Researcher: This site on a bacterial GYD family protein mixes acidic and basic side chains with small residues along a largely helical surface. An antibody has to satisfy polar groups while fitting closely between them.

The target sequence is: MFRYLTLIQFTDQGARNVDNSLQRASDFGKSVSDAGGKLVSQVWTVGQYDGCVVFETPDEATGSALLVKLAKDGNVRTQTMRCYDNEEFADILKVVS

The starting antibody Fv is: VH: QVQLVQSGAEVKKPGASVKVSCKASGYTLDWEYFHWVRQAPGQGLEWMGRIIIELDVTKYAPRLQDRVTMTRDTSTSTVYMELSSLRSEDTAVYYCAREDYDYDNKGDYWGQGTTVTVSS VL: DVVMTQSPLSLPVTLGQPASISCKSSQSLLYNGLITFLNWFQQRPGQSPRRLIYELSNRDSGVPDRFSGSGSGTDFTLKISRVEAEDVGVYYCMQSAHPVRTFGQGTRLEIK

Predicted starting complex, target first:
């Protein structure tokens, strides 16, 4: 599974339609599950960002497609980081050593 | 105007396969969920599986997963369901259904149904 | 698989009177404490099914407001405030919380 951390900011449209944000987050989590992935964590935040999700997908193409679909609605802008656990990062260190 | 048009009725022998088509018109296939649902005579609805068009990702009902295959052809806006090793209990009306999975706008569309009769 | 159990399976109703259909799931359909992925479908005689209610209580476009859905994580109800002749048919609950979707057995609504 490929794990991603995605930081979320509302667009102007997303802020005007913030009442739908709970439904949109749940629908995203279900889309991840339907695509064979897992929603690990999801929160709303106050400050520079408006939310954060951590999710996993069976391949990178699936993860990218779900993020593009999320962005196409025009309610959020996303910044995404590929995550590695201890075992995965240990394997990365083997490559550089 | 969105329409789902399914292929015509079929009569099959036990052990054969059937492939039902569902052609979407009025739009280009995109991020949609296409479900296949069947209904045996006098019985309720049974969910067979679903394909996520953009990803070409399928999920099947466990009872059917060894016999069912769902595919799509985006160039012809058509989805397919193939059921192999047919038995008499597979006699049913087979529906395709499209679910628009737009986070802000959800739709539900059904084909007219395809009767498949399995008889010896 | 999530088992969906409807009651009653047959529901004779007098025109203009309310009707209530129960659906129970073997697992909670509540997602993140927020959204319940429970749907209701109607199949009129000789027709394809159509969705009436999605995500517990949201009516699809063109569904009359006499239809309403409610419930908890495992216990759900479809209500028709005043039954009309066009409401004759079979009603199904369906869960979409799990990637493997499952329908209830159906409730046949008839005018007595």
């Amino acid at each position: 599974m490929f794990r991603y951390l995605t930081l979320i900011q509302f667009t102007d449209q997303g802020a005007r339609n913030v009442d739908n944000s709970l439904q949109r987050a749940s629908d995203f989590g279900k889309s991840v599950s339907d695509a064979g992935g897992k929603l690990v964590s999801q929160v709303w935040t106050v400050g520079q960002y408006d939310g954060c999700v951590v999710f996993e997908t069976p391949d990178e193409a699936t993860g990218s497609a779900l993020l593009v679909k999320l962005a196409k609605d025009g309610n959020v802008r996303t910044q995404t980081m590929r995550c590695y656990d201890n075992e995965e990062f240990a394997d990365i260190l083997k490559v550089v050593s | 105007q969105v329409q789902l048009v399914q292929s015509g009725a079929e009569v099959k022998k036990p052990g054969a396969s059937v492939k039902v088509s569902c052609k979407a018109s009025g739009y280009t296939l995109d991020w949609e969920y296409f479900h296949w649902v069947r209904q045996a005579p006098g019985q309720g609805l049974e969910w067979m599986g679903r394909i996520i068009i953009e990803l070409d990702v399928t999920k099947y009902a466990p009872r059917l997963q060894d016999r069912v295959t769902m595919t799509r052809d985006t160039s012809t806006s058509t989805v397919y369901m193939e059921l192999s090793s047919l038995r008499s209990e597979d006699t049913a009306v087979y529906y395709c259904a499209r679910e628009d999975y737009d986070y802000d706008n959800k739709g539900d569309y059904w084909g007219q149904g395809t009767t498949v009769t399995v008889s010896s | 698989d999530v088992v969906m159990t409807q009651s009653p399976l047959s529901l004779p109703v007098t025109l203009g009177q309310p009707a209530s259909i129960s659906c129970k799931s073997s697992q909670s359909l509540l997602y993140n404490g927020l959204i319940t992925f429970l749907n209701w479908f109607q199949q009129r005689p000789g027709q394809s099914p159509r969705r009436l209610i999605y995500e517990l209580s949201n009516r699809d476009s063109g569904v009359p407001d006499r239809f309403s859905g409610s419930g908890s994580g495992t216990d759900f109800t479809l209500k028709i405030s005043r039954v009309e002749a066009e409401d004759v048919g079979v009603y199904y609950c369906m869960q979409s919380a799990h990637p493997v979707r499952t329908f209830g057995q159906g409730t046949r609504l008839e005018i007595k």

Modeller: All structures and binding outcomes here come from computational assessment of predicted interfaces, not from measurement. Numbering is sequential along each chain. HC and LC mark the antibody's heavy and light chains, and residues without either label belong to the target. Each candidate is compared with the template, the best design so far.

Researcher: What does LC R101L do?

Modeller: It is predicted to be harmless, and the template stays. In CDR-L3, LC Arg101 forms a salt bridge with target Asp34 but sits near the positive Lys30. Leucine gives up both, while HC Arg50 gains a salt bridge to Asp34. These effects may roughly cancel.

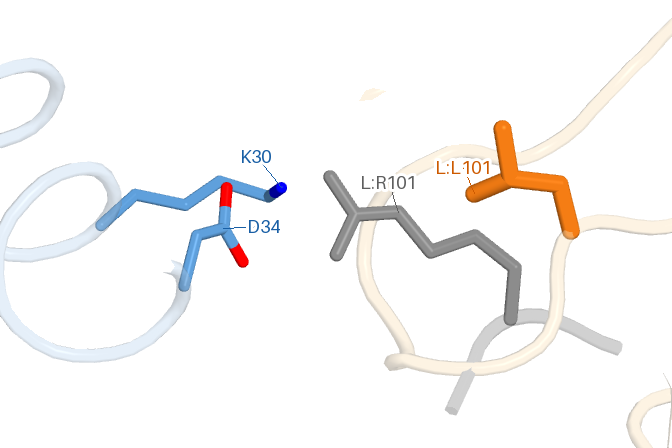
LC R101L beside target Lys30 and Asp34, with the old side chain gray, the new one orange and target residues blue. These views use one predicted model apiece and draw its polar contacts as dashes; the discussion ignores those that don't recur across predictions.

Researcher: And LC F37Y?

Modeller: Predicted binding is much stronger. The CDR-L1 phenylalanine rests against target Ser26 and Lys30. Tyrosine keeps the Lys30 contact and adds hydrogen bonds to Ser26 and Asp27, including their backbones. Its hydroxyl probably satisfies polar groups that a bare ring cannot. This becomes the template.

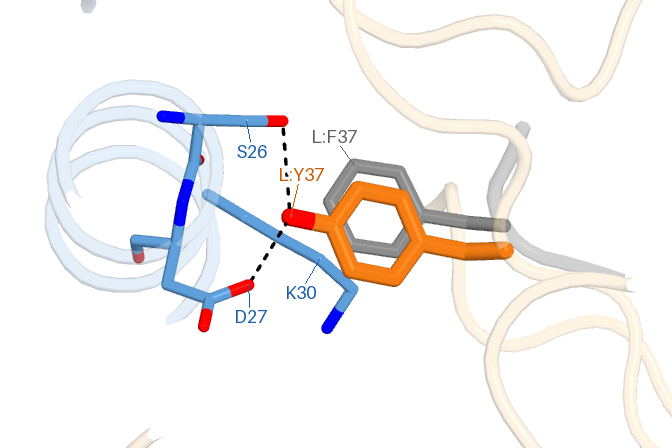
LC F37Y with target Ser26, Asp27 and Lys30.

Researcher: How about HC V57I + HC Y101K?

Modeller: The pair is predicted to diminish binding and is dropped. In CDR-H2, isoleucine touches target Ala35 just as valine does. In CDR-H3, lysine trades the tyrosine's contact with Lys30 for a backbone hydrogen bond to Lys69. Positive charge near those lysines may be unfavorable, but neither mutation can be singled out.

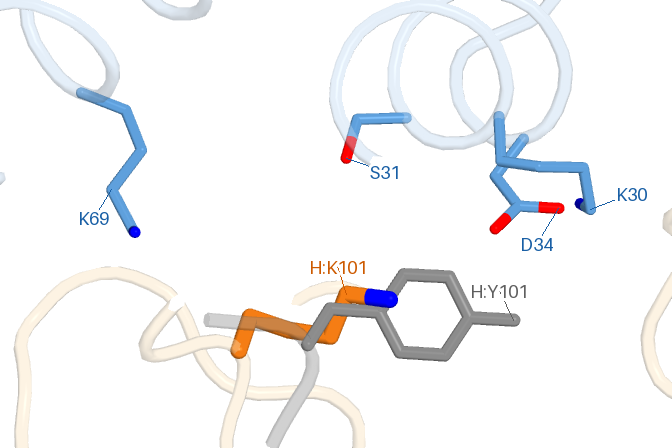
HC Y101K with target Lys30, Ser31, Asp34 and Lys69.

Researcher: What happens with LC N58K?

Modeller: Computed binding is about the same. The CDR-L2 asparagine has no consistent partner on the target, whereas lysine reaches Gln23 with a hydrogen bond. Competition from water may make that bond worth little. The template is unchanged.

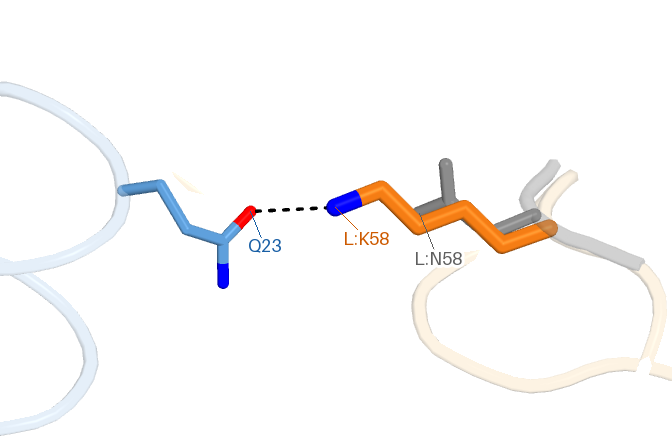
LC N58K with target Gln23.

Researcher: And LC A97K?

Modeller: It is expected to leave affinity much as it is. Both alanine and lysine only graze target Lys30 from CDR-L3. LC Tyr31 picks up a contact with Ser26, to no evident benefit, and the mutation is not kept.

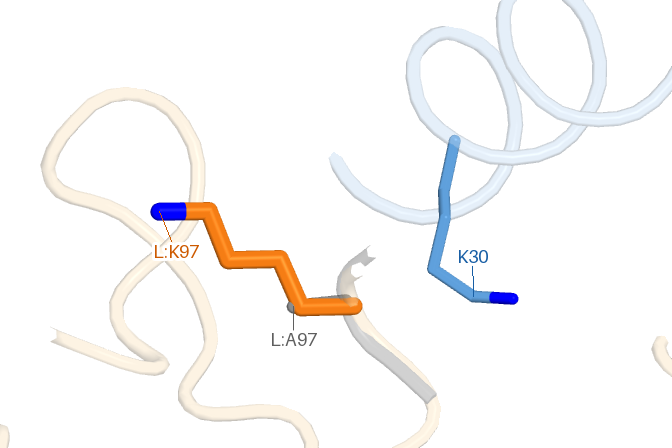
LC A97K with target Lys30.

Researcher: What about LC Y31Q?

Modeller: It is predicted to be harmful, so the template stands. In CDR-L1, LC Tyr31 lies against target Gly29 and Lys30 and hydrogen-bonds to the Gly29 backbone. Glutamine merely brushes Ser26. Glycine leaves a shallow patch on a helix, which a broad ring probably covers better than a flexible polar chain.

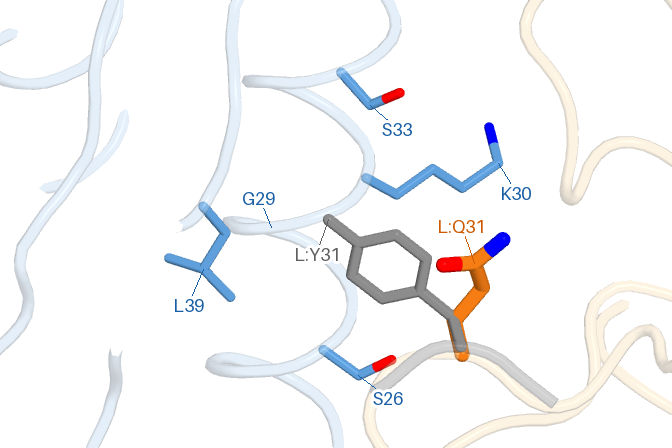
LC Y31Q with target Ser26, Gly29, Lys30, Ser33 and Leu39.

Researcher: And LC Y31F?

Modeller: Computed binding goes up, making this the template. Phenylalanine loses the hydrogen bond but stays against target Gly29 and Lys30 and adds Ser33. LC Tyr37 also settles against Ser26. The ring seems to be what matters here, and the hydroxyl may restrict its fit.

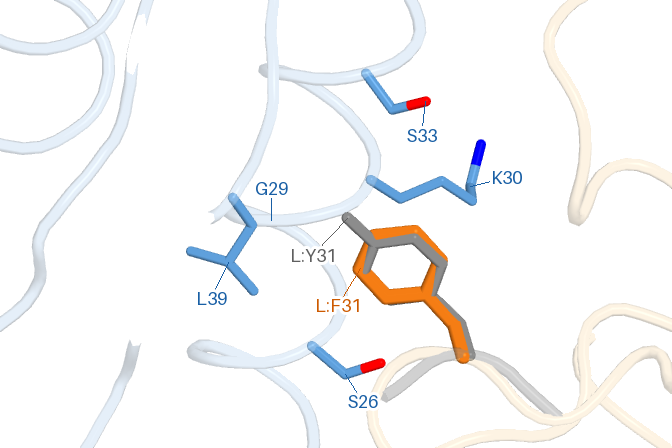
LC Y31F with target Ser26, Gly29, Lys30, Ser33 and Leu39.

Researcher: How does LC F31L fare?

Modeller: It is expected to reduce affinity, so phenylalanine stays. Leucine retains target Lys30 but loses Gly29 and Ser33, and neighboring LC Asn32 loses its contact with Leu39. Hydrophobicity alone apparently cannot replace a flat aromatic face.

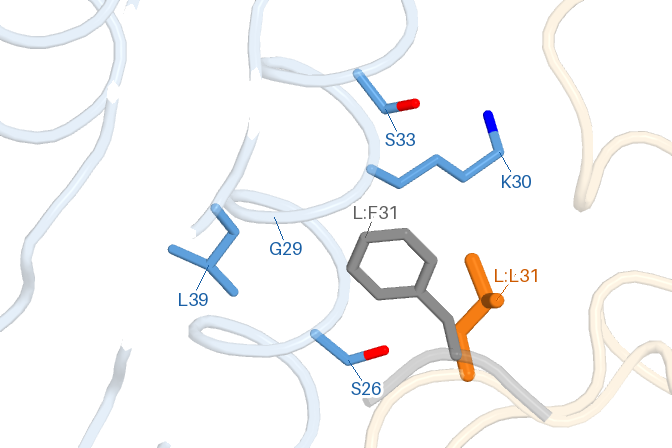
LC F31L with target Ser26, Gly29, Lys30, Ser33 and Leu39.

Researcher: What of HC D108F + LC N58K?

Modeller: Together they are predicted to boost binding, and both enter the template. LC Lys58 again adds a hydrogen bond to target Gln23, while LC Tyr37 loses some packing against Ser26. HC position 108, in CDR-H3, has no lasting target contact before or after. The lysine alone makes little difference on an earlier template, and HC D108F has no separate candidate, so credit belongs to the pair. The contacts do not explain the gain.

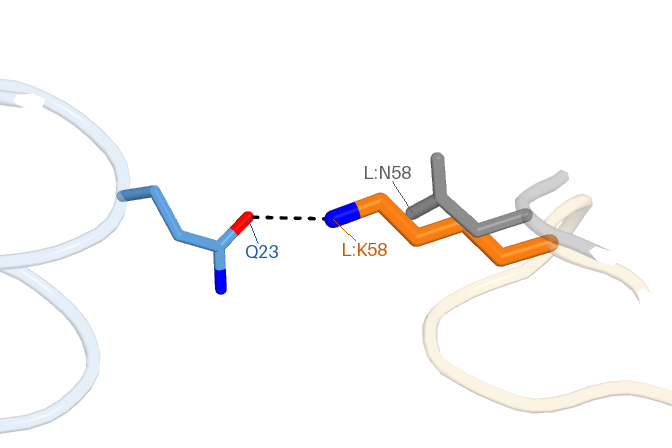
LC N58K with target Gln23.

Researcher: And HC N105D?

Modeller: Predicted binding holds steady. Neither asparagine nor aspartate engages the target consistently from this CDR-H3 position, which may be why the added charge matters little. It is not carried forward.

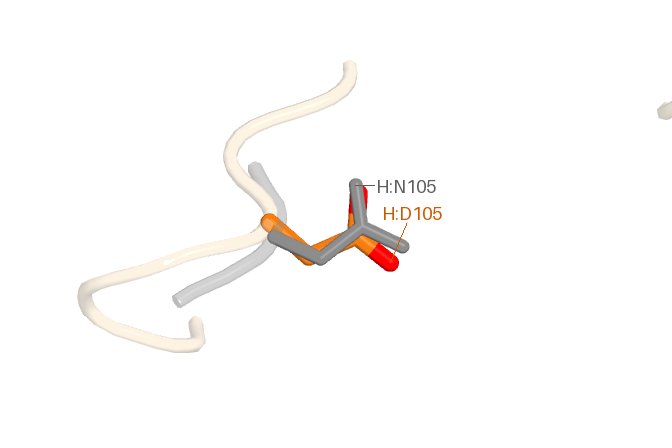
HC N105D, with no target residue close enough to draw.

Researcher: What does HC Y101A do?

Modeller: It is predicted to be harmless. Tyrosine hydrogen-bonds to the backbone of target Asp27 and leans on Ser31, while alanine hardly reaches Asp27. Those contacts appear dispensable, though the template keeps tyrosine.

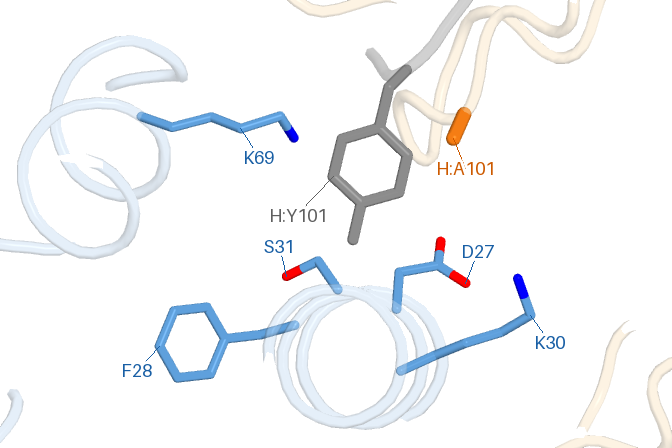
HC Y101A with target Asp27, Phe28, Lys30, Ser31 and Lys69.

Researcher: How about HC Y103F?

Modeller: Computed binding scarcely moves, and the template stays. This CDR-H3 ring sits against target Arg24 and Asp73 either way, with phenylalanine also touching Asp27. The hydroxyl seems to contribute little.

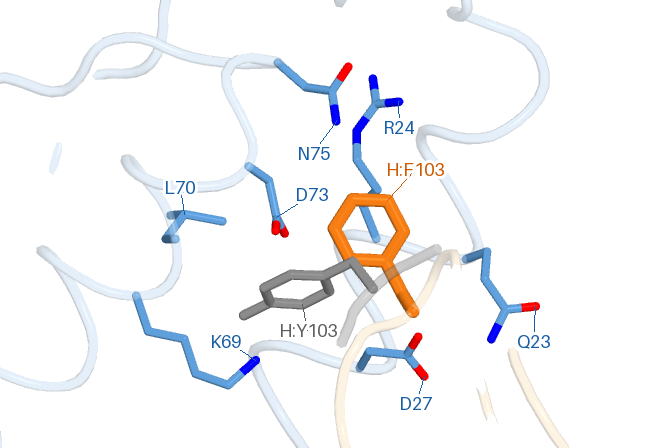
HC Y103F with target residues including Arg24, Asp27 and Asp73.

Researcher: And LC H98K?

Modeller: Expected affinity is about level, so histidine remains. Both side chains only skim target Asp34 from CDR-L3, and lysine forms no salt bridge despite its complementary charge.

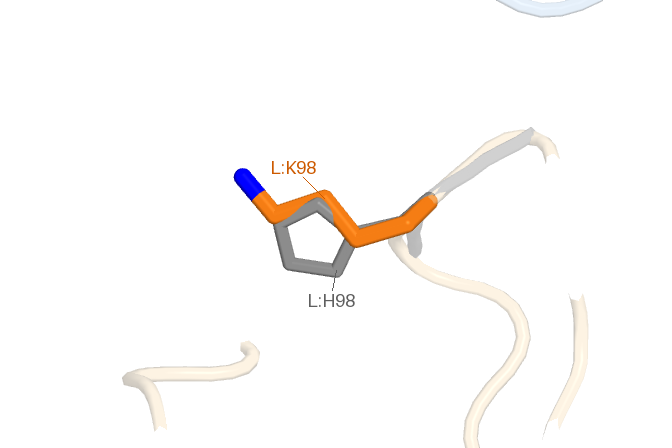
LC H98K, with no target residue close enough to draw.

Researcher: What about HC Y101A + LC I35V?

Modeller: The combination is predicted to be harmless, but is not adopted. Alanine gives up the tyrosine's contacts with target Asp27 and Ser31 and just grazes Lys69. In CDR-L1, valine meets Gln23 and Ser26 as isoleucine does, suggesting that the smaller branched side chain suffices.

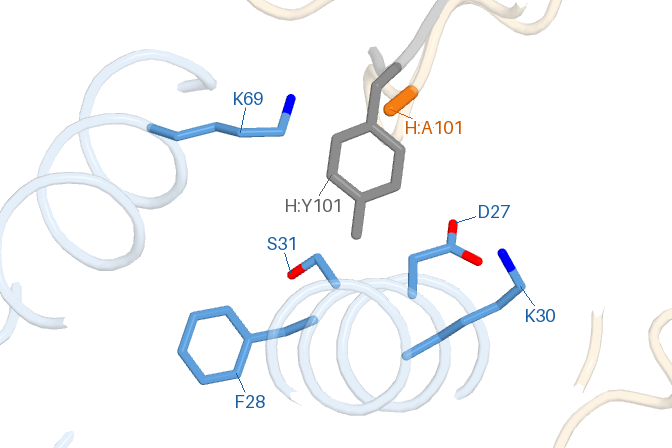
HC Y101A with target Asp27, Phe28, Lys30, Ser31 and Lys69.

Researcher: And HC W31Y?

Modeller: Predicted binding is similar, and the template is retained. The CDR-H1 tryptophan covers target Ala65, Leu66 and Lys69. Tyrosine keeps only Lys69, and HC Asp102 loses its salt bridge to that lysine. The contacts leave it unclear why these losses cost so little.

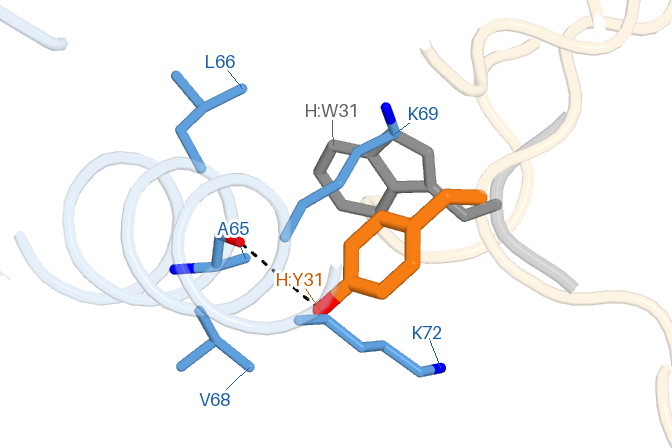
HC W31Y with target Ala65, Leu66, Val68, Lys69 and Lys72.

Researcher: Which design ranks highest overall?

Modeller: The one carrying LC Y31F + LC F37Y + LC N58K + HC D108F. Its predicted binding is much stronger than the starting design's, and its interface is modelled with confidence.

Its sequence is: VH: QVQLVQSGAEVKKPGASVKVSCKASGYTLDWEYFHWVRQAPGQGLEWMGRIIIELDVTKYAPRLQDRVTMTRDTSTSTVYMELSSLRSEDTAVYYCAREDYDYDNKGFYWGQGTTVTVSS VL: DVVMTQSPLSLPVTLGQPASISCKSSQSLLFNGLITYLNWFQQRPGQSPRRLIYELSKRDSGVPDRFSGSGSGTDFTLKISRVEAEDVGVYYCMQSAHPVRTFGQGTRLEIK

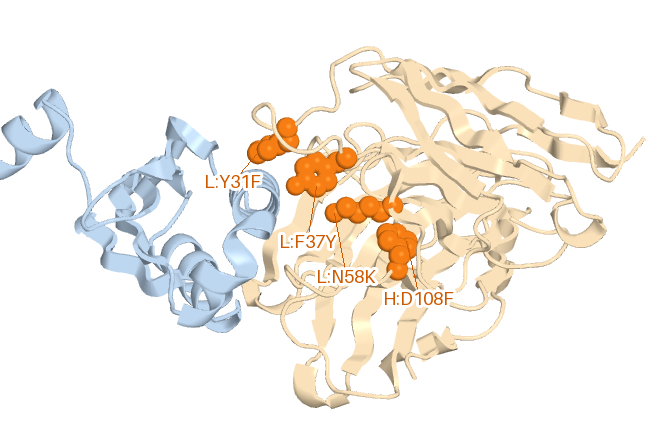
The final complex, with the target pale blue, the antibody pale orange and side chains that differ from the start as orange spheres.

Researcher: So what does this target want from a binder?

Modeller: The predictions chiefly favor CDR-L1 aromatics against the target helix. LC position 37 prefers tyrosine, hydrogen-bonding to Ser26 and Asp27. LC position 31 prefers phenylalanine, covering Gly29, Lys30 and Ser33. LC Lys58 and HC Phe108 are favored as a pair.

Around them, LC Leu34 nestles against target Leu22 and Trp44, HC Tyr33 hydrogen-bonds to Asp34, and salt bridges join HC Asp30 to Lys72 and HC Lys106 to Asp27, although no candidate tests their importance. HC positions 31 and 103 tolerate another aromatic, and HC position 101 accepts alanine.

The predictions argue against glutamine or leucine at LC position 31, and against HC V57I + HC Y101K together. Adding a lone charge at the fringe of the interface brings little. They favor matching each ring to its patch of helix, with a hydroxyl where serine and aspartate can pair with it and a plain aromatic face over the glycine.